Redesigning a minibinder against a tail terminator

The target is a tail terminator, a type of protein that caps the growing tail of a bacteriophage. The sequence used here, possibly a single domain, is: MPRLNVMGELREILESALGGVPVRVDLPGERPGTVVVVRRCGGARQDALVDSPQVEVLMWAPTEAEAEGLAERVGDAMSRLPFTRGFCACEELEMRTDYDYVARSPRWYALYRLKTFQPKEG

The starting design is a helical minibinder of 93 residues: SVKLDDPDELLEEVFGNGDDSNLEFLKKFQDKVTDKIKKEYADALKKKDRKKISQIHMDYFDVAEKNDISKEELAKILLKAKDKIENIIKKAQ

Backbone model:
């Protein structure tokens, strides 16, 4: 199972849950004022049916209040993740402010450990 | 009318789904899960604490790995239990 399928599925689920907030797997060259980036940062990549990815979620918004609200919405979406499309468990390891001094933008950071179950495809 | 006061009955009700193969797996799995974790799961369901529920599901995978219990079977059972778990959360008051 390619690692990108897990991240692609996660991106799609979060984008649907967040209604109108772009969710990306890469930092875009021209960053929207409100955007979420998801990145795999750990966990073994294996051909096993059960995988254990670690995922970072970066959440930019124009104000600190909006960034905090976005982080709460992401946390809620992630808490519902275990029963969607083969995501079986999700542990929130960190959720904190993480101001982006380069972009001069409020930003929050979250770190998750997941369990995924996806049968191998042909 | 799910009974959240008996942690072993709760696990069987949520994950058993009337399937004999699930019951055999659950008996092996329940013997390896501590009473503390079982009680925490029942409490998390009662309190609608989704983050804790999902954390405990992660703990269940750690128990399975430590005790050489099939992670694949655990994942299948958890995914099959989706609607029942959501119903329990909705009815908890």
């Amino acid at each position: 199972m390619p690692r990108l399928n897990v991240m692609g599925e996660l991106r799609e689920i979060l984008e649907s849950a967040l209604g109108g907030v772009p969710v990306r797997v890469d930092l875009p060259g021209e960053r929207p004022g409100t955007v979420v980036v998801v990145r795999r940062c750990g966990g073994a990549r294996q051909d096993a049916l059960v995988d254990s990815p670690q995922v970072e979620v970066l959440m930019w918004a124009p104000t600190e209040a909006e960034a905090e609200g976005l982080a709460e919405r992401v946390g809620d979406a992630m808490s519902r993740l275990p029963f969607t499309r083969g995501f079986c468990a999700c542990e929130e390891l960190e959720m904190r402010t993480d101001y982006d001094y380069v972009a001069r933008s409020p930003r929050w950071y979250a770190l998750y450990r997941l369990k995924t179950f996806q049968p191998k495809e042909g | 009318s799910v009974k959240l006061d008996d942690p072993d009955e709760l696990l069987e009700e949520v994950f058993g789904n009337g399937d004999d193969s699930n019951l055999e797996f659950l008996k092996k799995f329940q013997d390896k899960v501590t009473d503390k974790i079982k009680k925490e799961y029942a409490d998390a369901l009662k309190k609608k604490d989704r983050k804790k529920i999902s954390q405990i599901h992660m703990d269940y995978f750690d128990v399975a790995e430590k005790n050489d219990i099939s992670k694949e079977e655990l994942a299948k059972i958890l995914l099959k239990a989706k609607d029942k778990i959501e119903n329990i959360i909705k009815k908890a008051q």

The site spans a short target helix (Met78 to Leu81), the loop after it (Pro82 to Phe87), two strands (Cys88 to Glu92 and Arg113 to Lys115), and the loop residues Leu49, Val50 and Phe117. The binder meets it with its fourth and fifth helices. All structures and binding effects here are computed, not measured. Each trial mutates the best design so far, called the parent, and is compared with it.

Q: The binder's Leu79, in the fifth helix, rests against target Gly86, Cys88 and Phe117. Is Leu79Glu predicted to bind better, worse or the same?

A: Better, so it becomes the parent. Glu79 lies against target Arg85 and hydrogen bonds to the Gly86 backbone, while the binder's Lys82 gains a hydrogen bond to the backbone of target Pro82. An acid probably suits this polar, positively charged loop better than leucine does.

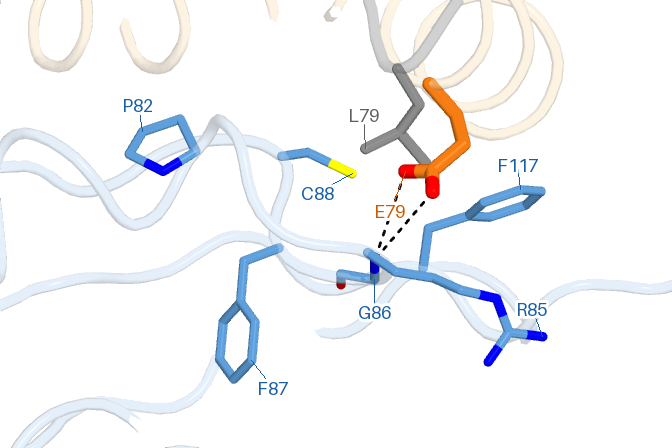
Leu79Glu near target Arg85, Gly86 and Phe117, with the old side chain gray, the new one orange and target residues blue. Throughout, dashed lines are the polar contacts of just the one model drawn; the text follows the consensus of the predictions, so the two can differ.

Q: One turn along, the binder's Lys82 nestles against target Pro82, Phe83 and Thr84 and hydrogen bonds to the backbone of Pro82, Thr84 and Phe87. Does Lys82Trp make the modelled binder stickier?

A: No, less sticky. Tryptophan touches only target Phe83. Lysine's amino group can serve several backbone carbonyls at once, which a rigid ring apparently cannot make up for.

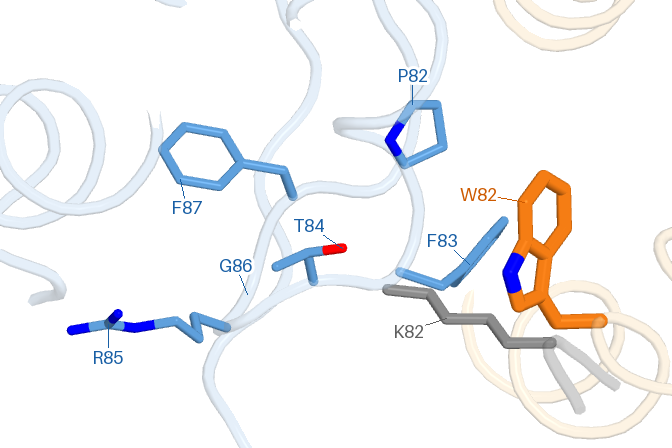
Lys82Trp beside the target loop from Pro82 to Phe87.

Q: The binder's Glu72 touches target Leu49, and its Lys82 bonds to the loop backbone. What is the predicted consequence of Glu72Leu with Lys82Glu?

A: Decline, and a steep one. No reliable bound arrangement emerges. Glutamate cannot donate hydrogen bonds to carbonyls and may repel them, though either mutation could contribute.

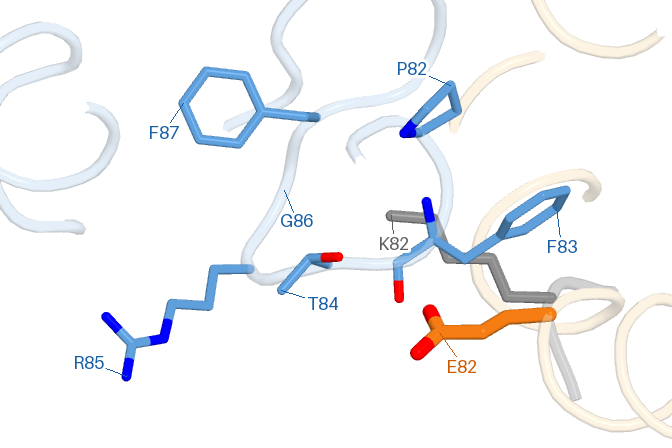
Lys82Glu beside target Pro82, Phe83, Thr84 and Phe87.

Q: At the same positions, facing target Leu49 and the loop, would Glu72Lys with Lys82Leu be expected to raise or lower binding?

A: Lower it, most likely by a lot. Lys72 still touches target Leu49, but Leu82 keeps only Phe83. The lost backbone bonds are a plausible cause, although the charge reversal at 72 may add to it.

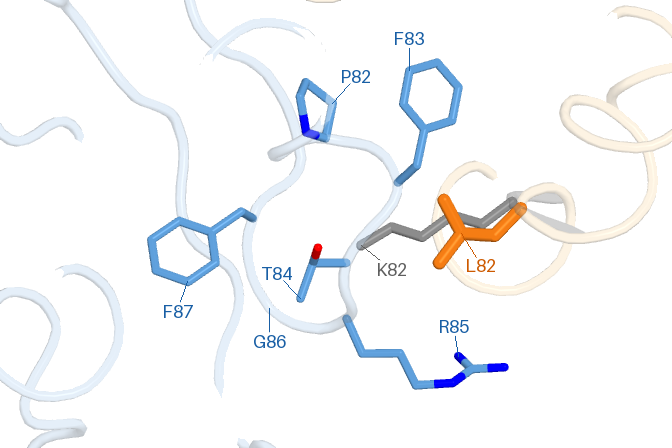
Lys82Leu beside target Pro82, Phe83, Thr84 and Phe87.

Q: The binder's small Ala75 sits against target Phe117. Is Ala75Leu, paired with Lys82Val at the loop-binding lysine, bad news for predicted binding?

A: Yes, very bad, and the binder has no dependable placement. Valine cannot make lysine's hydrogen bonds, and leucine may crowd target Phe117, but the two effects cannot be separated.

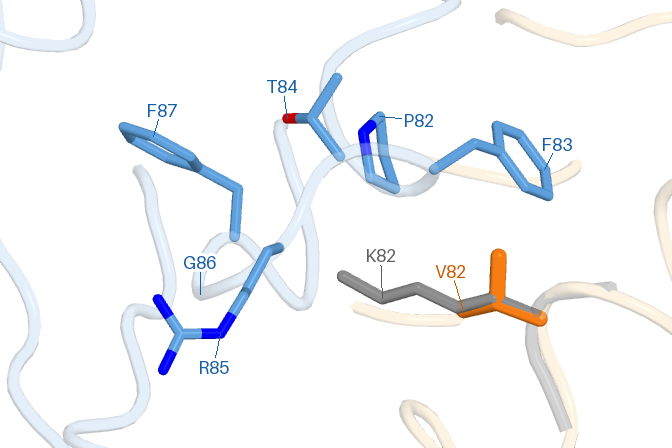
Lys82Val near target Pro82 to Phe87, with the variant laid onto the earlier design's pose.

Q: Is Glu72Arg alone, at the binder position touching target Leu49, predicted to be better, worse or the same?

A: About the same, so the parent stays. Arg72 keeps Leu49 and adds a salt bridge to target Asp47. Salt bridges at the rim compete with water, which may explain why this one earns nothing.

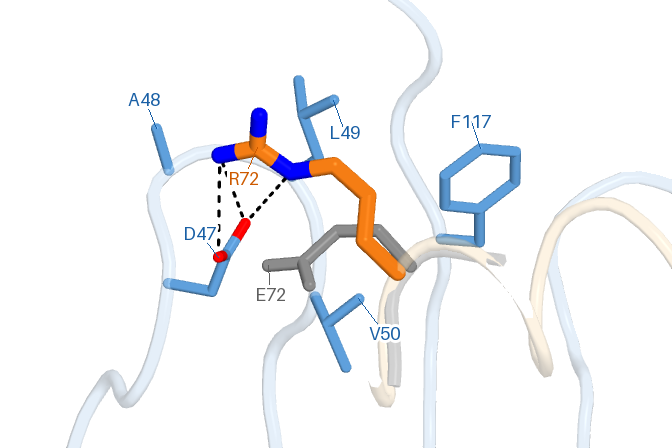
Glu72Arg near target Asp47, Leu49 and Val50.

Q: The binder's Glu65, in the fourth helix, only grazes target Lys115, while its Ala75 meets target Phe117. Do Glu65Lys and Ala75Lys together make the modelled binder stickier?

A: No, far less sticky, with no trustworthy picture of the complex. A long side chain may not fit at 75, and Lys65 may repel target Lys115. Neither is tested alone.

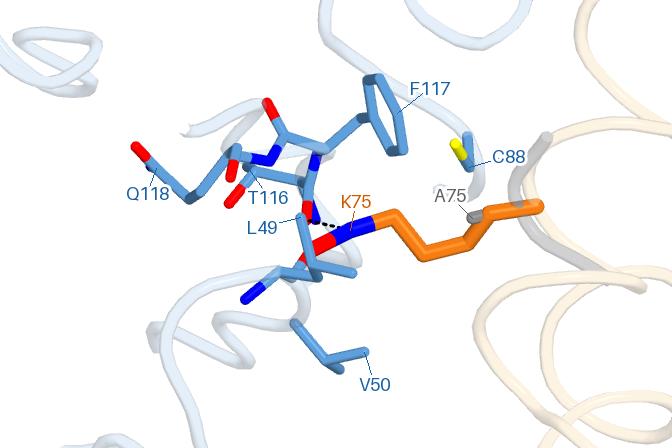
Ala75Lys near target Val50, Cys88 and Phe117.

Q: The binder's Glu79 contacts target Arg85 and the Gly86 backbone. What is the computed effect of Glu79Asp on binding?

A: None, or close to it. The shorter Asp79 gives up both contacts and touches target Phe117. The Gly86 hydrogen bond therefore looks dispensable, and the shared negative charge may matter more. Glu79 stays.

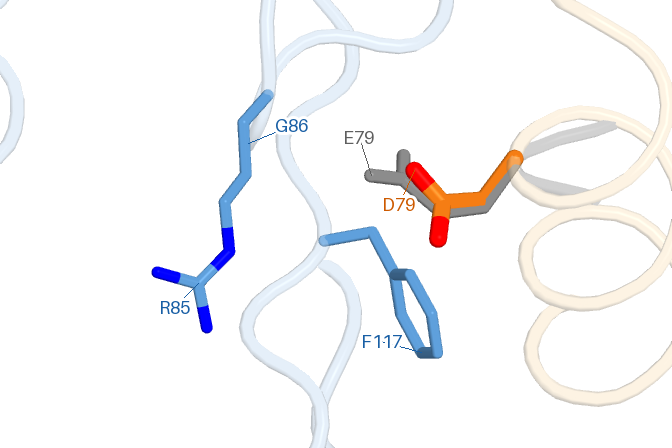
Glu79Asp near target Arg85, Gly86 and Phe117.

Q: The binder's Lys76 leans on target Phe117. Would Lys76Gln be expected to raise or lower binding?

A: Neither; it would likely leave binding unchanged. Glutamine leans on the same ring, suggesting that the contact uses the side chain's carbon stem and needs no charge.

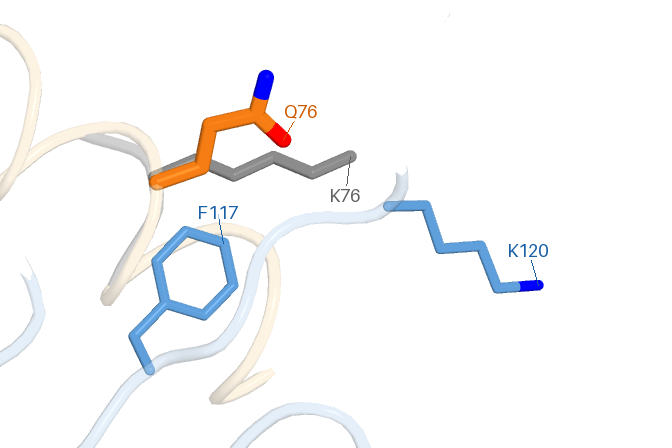
Lys76Gln near target Phe117 and Lys120.

Q: The binder's Leu78 just brushes target Cys88, while its Lys82 holds the loop backbone. Is Leu78Met with Lys82Leu bad news for predicted binding?

A: Yes, it is. Met78 remains at the fringe of target Cys88, and Leu82 again touches only Phe83. With little visible change at 78, the missing hydrogen bonds are the likelier cause.

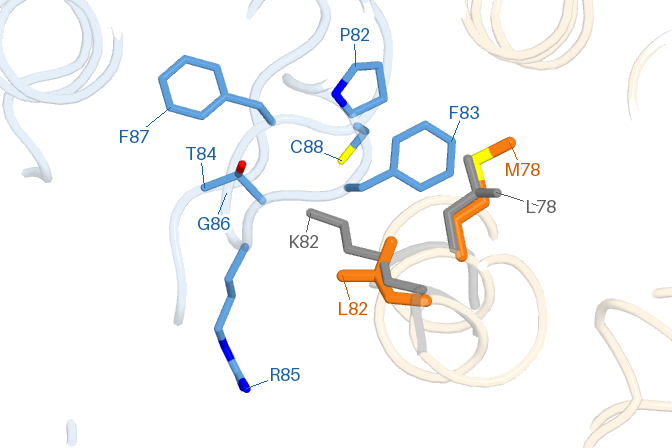
Leu78Met and Lys82Leu near target Pro82, Phe83 and Cys88.

Q: The binder's Asp62, in the fourth helix, forms a salt bridge with target Arg113, and its Glu72 touches target Leu49. Is Asp62Leu with Glu72Lys predicted to be better, worse or the same?

A: Worse. Lys72 keeps its contact, whereas Leu62 has no lasting partner. Since arginine is tolerated at 72, suspicion falls on the broken salt bridge, though this pair cannot prove it.

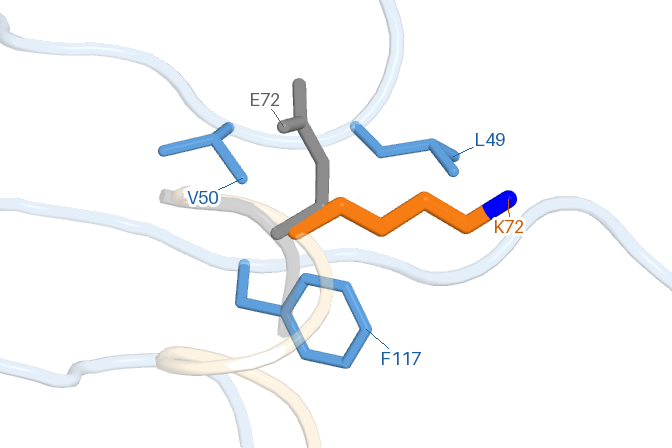
Glu72Lys near target Leu49, Val50 and Phe117.

Q: The binder's Ser54, in the fourth helix, touches target Pro82 and hydrogen bonds to the Cys90 backbone. Does Ser54Tyr make the modelled binder stickier?

A: No, much less sticky. Tyrosine contacts target Pro82 and Phe83, but the Cys90 bond disappears and the binder's Ile85 loses Phe83. This spot seems to need a small hydroxyl side chain that lets the helix approach the strand.

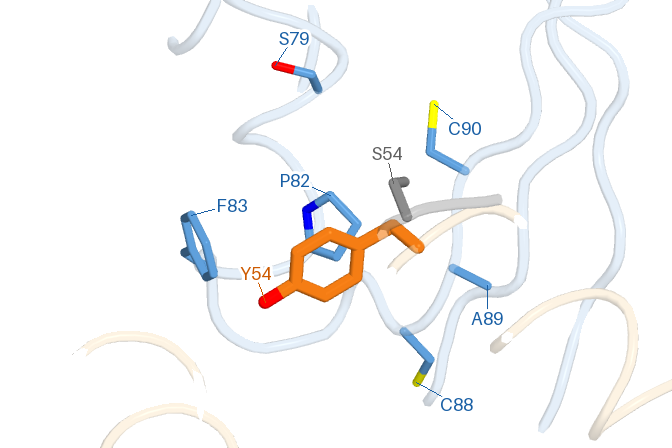
Ser54Tyr near target Pro82, Phe83 and Cys90.

Q: The binder's Phe61, also in the fourth helix, lies against target Cys88 and Lys115. What is the predicted consequence of Phe61Pro?

A: Decline, a large one. Pro61 touches target Val50, Lys115 and Phe117, while the binder's Lys51 and Gln55 lose their packing on target Glu92 and Glu91. Proline removes the aromatic ring and probably distorts the helix, shifting contacts well along it.

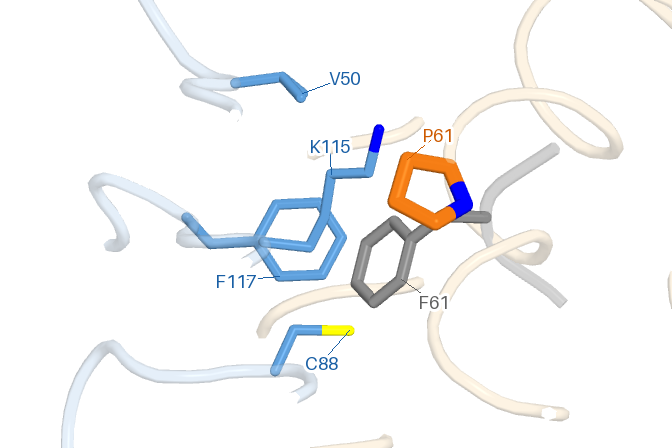
Phe61Pro near target Val50, Cys88, Lys115 and Phe117, with the old binder laid onto the new pose.

Q: The binder's Glu79 meets target Arg85 and Gly86, and its Ile85, farther along the fifth helix, meets target Phe83. Would Glu79Ser with Ile85Arg be expected to raise or lower binding?

A: Lower it sharply, most likely. Ser79 touches target Phe117, and Arg85 of the binder retains Phe83 while hydrogen bonding to the Pro82 backbone. Despite that bond, trading an acid and a hydrophobic residue for a more positive surface may suit this loop poorly. Either mutation could be responsible.

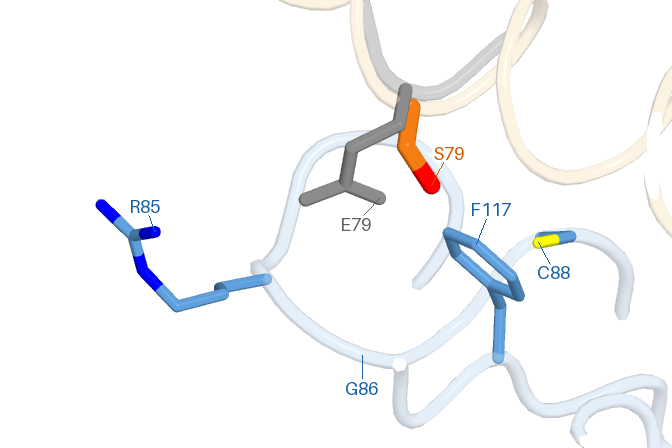
Glu79Ser near target Arg85, Gly86 and Phe117.

Q: In the fourth helix, the binder's Arg50 presses on target Ser79 and the like-charged Arg80, while its Gln55 touches target Glu91. Is Arg50Tyr with Gln55Lys bad news for predicted binding?

A: No, it's very good news, and this variant becomes the parent. Tyr50 keeps target Ser79 and Arg80 and adds Phe83, which the binder's Glu86 now reaches too. Lys55 lies against target Glu91. Tyrosine plausibly relieves repulsion while adding aromatic packing, and lysine complements the nearby acid, but the credit belongs to the pair.

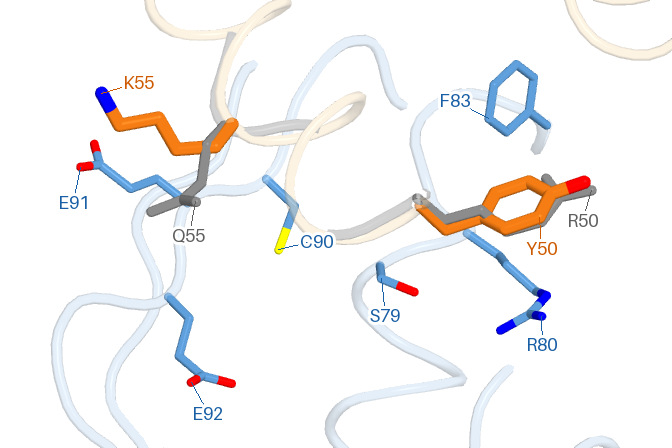
Arg50Tyr and Gln55Lys near target Ser79, Arg80, Phe83 and Glu91.

Q: The binder's Ile85 sits against target Phe83. Is Ile85Leu predicted to be better, worse or the same?

A: About the same, so isoleucine stays. Leucine covers the same ring, suggesting that hydrophobic bulk matters more here than exact branching.

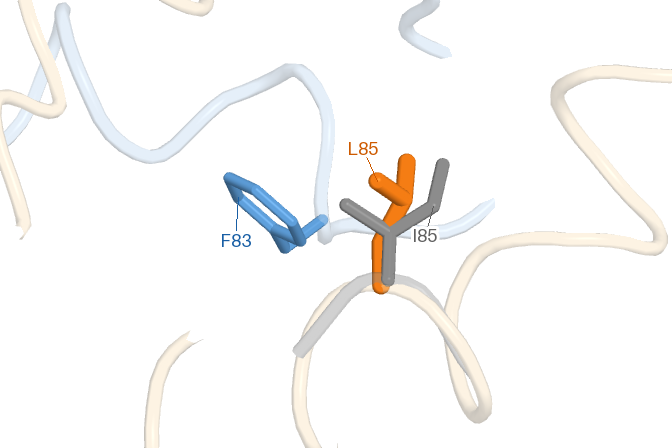
Ile85Leu beside target Phe83.

Q: A turn farther on, the binder's Ile89 also touches target Phe83. Does Ile89Val make the modelled binder stickier?

A: No, about equally sticky. The shorter valine has no consistent target contact, so position 89 probably adds little to a ring already well covered.

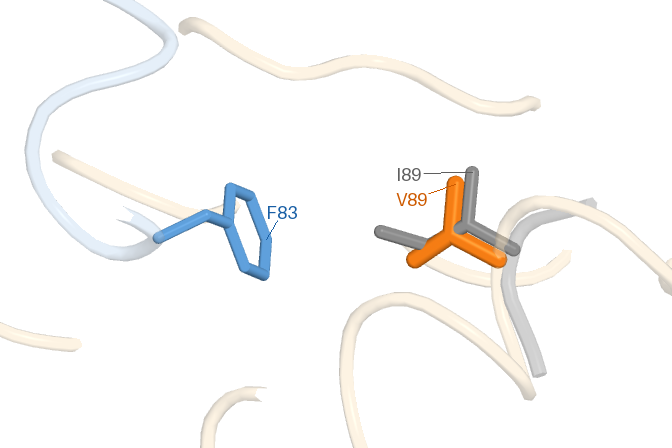
Ile89Val near target Phe83.

Q: The binder's Lys71, early in the fifth helix, rests on target Val50. What is the computed effect of Lys71Leu on binding?

A: None to speak of. Leucine merely skims target Gln46, Asp47 and Val50, apparently burying too little surface to benefit from being hydrophobic.

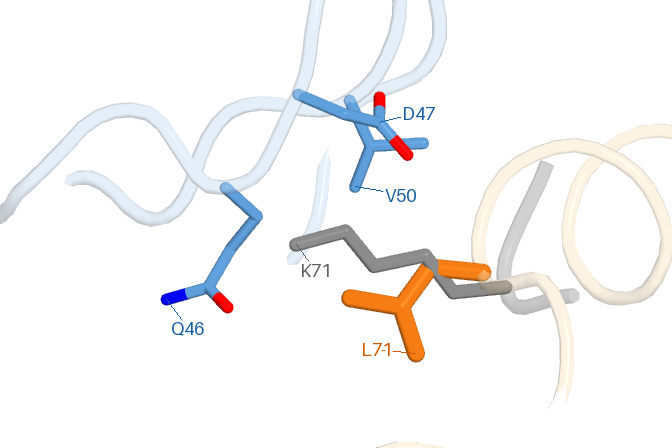
Lys71Leu near target Gln46, Asp47 and Val50.

Q: The binder's Lys66, in the fourth helix, has no persistent contact with the target. Would Lys66Glu be expected to raise or lower binding?

A: Neither; binding would likely stay as it is. Glutamate finds no partner either, so the charge reversal is probably too remote to matter.

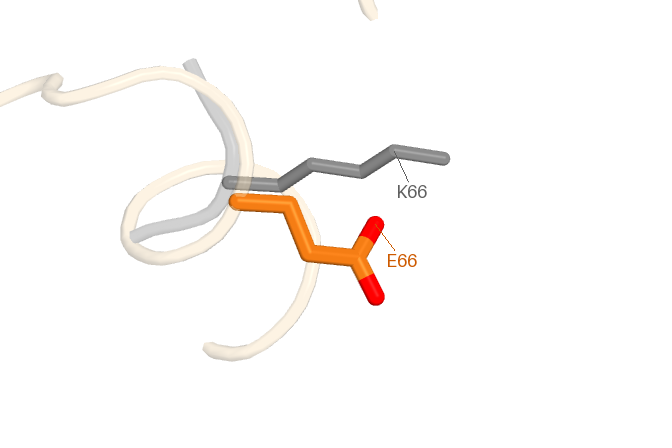
Lys66Glu, with no target residue close enough to be drawn.

The best design overall carries Leu79Glu, Arg50Tyr and Gln55Lys. It is predicted to bind far better than the start, with a confidently modelled interface: SVKLDDPDELLEEVFGNGDDSNLEFLKKFQDKVTDKIKKEYADALKKKDYKKISKIHMDYFDVAEKNDISKEELAKILEKAKDKIENIIKKAQ

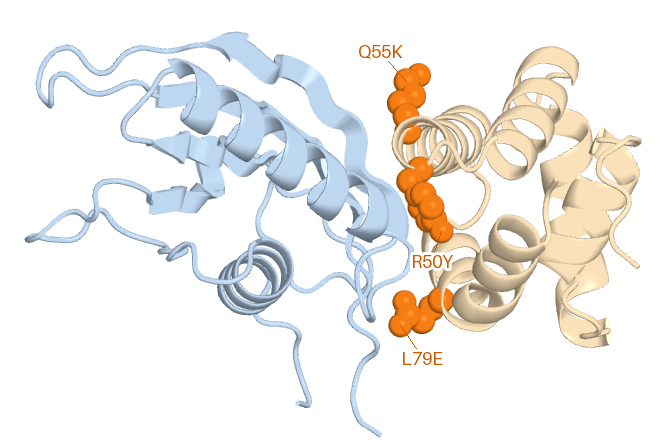
The final complex, with the target pale blue, the binder pale orange and side chains that differ from the start as orange spheres.

So what does this target want? Along the binder's fourth helix, the predictions favor tyrosine at 50, against target Arg80 and Phe83, together with lysine at 55, beside target Glu91. They favor a small serine at 54 bonding to the target's Cys90 backbone, phenylalanine at 61 over the strands and, less certainly, aspartate at 62 pairing with target Arg113. The binder's Lys51 bridges to target Glu92, its His57 bonds to the Cys88 backbone and its Met58 spans both strands, though none of these is varied.

Along the fifth helix, the predictions favor an acid at 79 near target Arg85 and lysine at 82 to hydrogen bond with the loop backbone; every variant lacking that lysine fares worse. Isoleucine or leucine suits 85, against target Phe83. Alanine is the safer choice at 75, against target Phe117, although larger residues are only tried in pairs. Binder positions 66, 71, 72, 76 and 89 tolerate the single substitutions tried.

The computed results argue against bulk at 54, proline at 61 and replacing Lys82. They also caution against counting on a new contact at the rim, where even an added salt bridge leaves predicted binding about the same.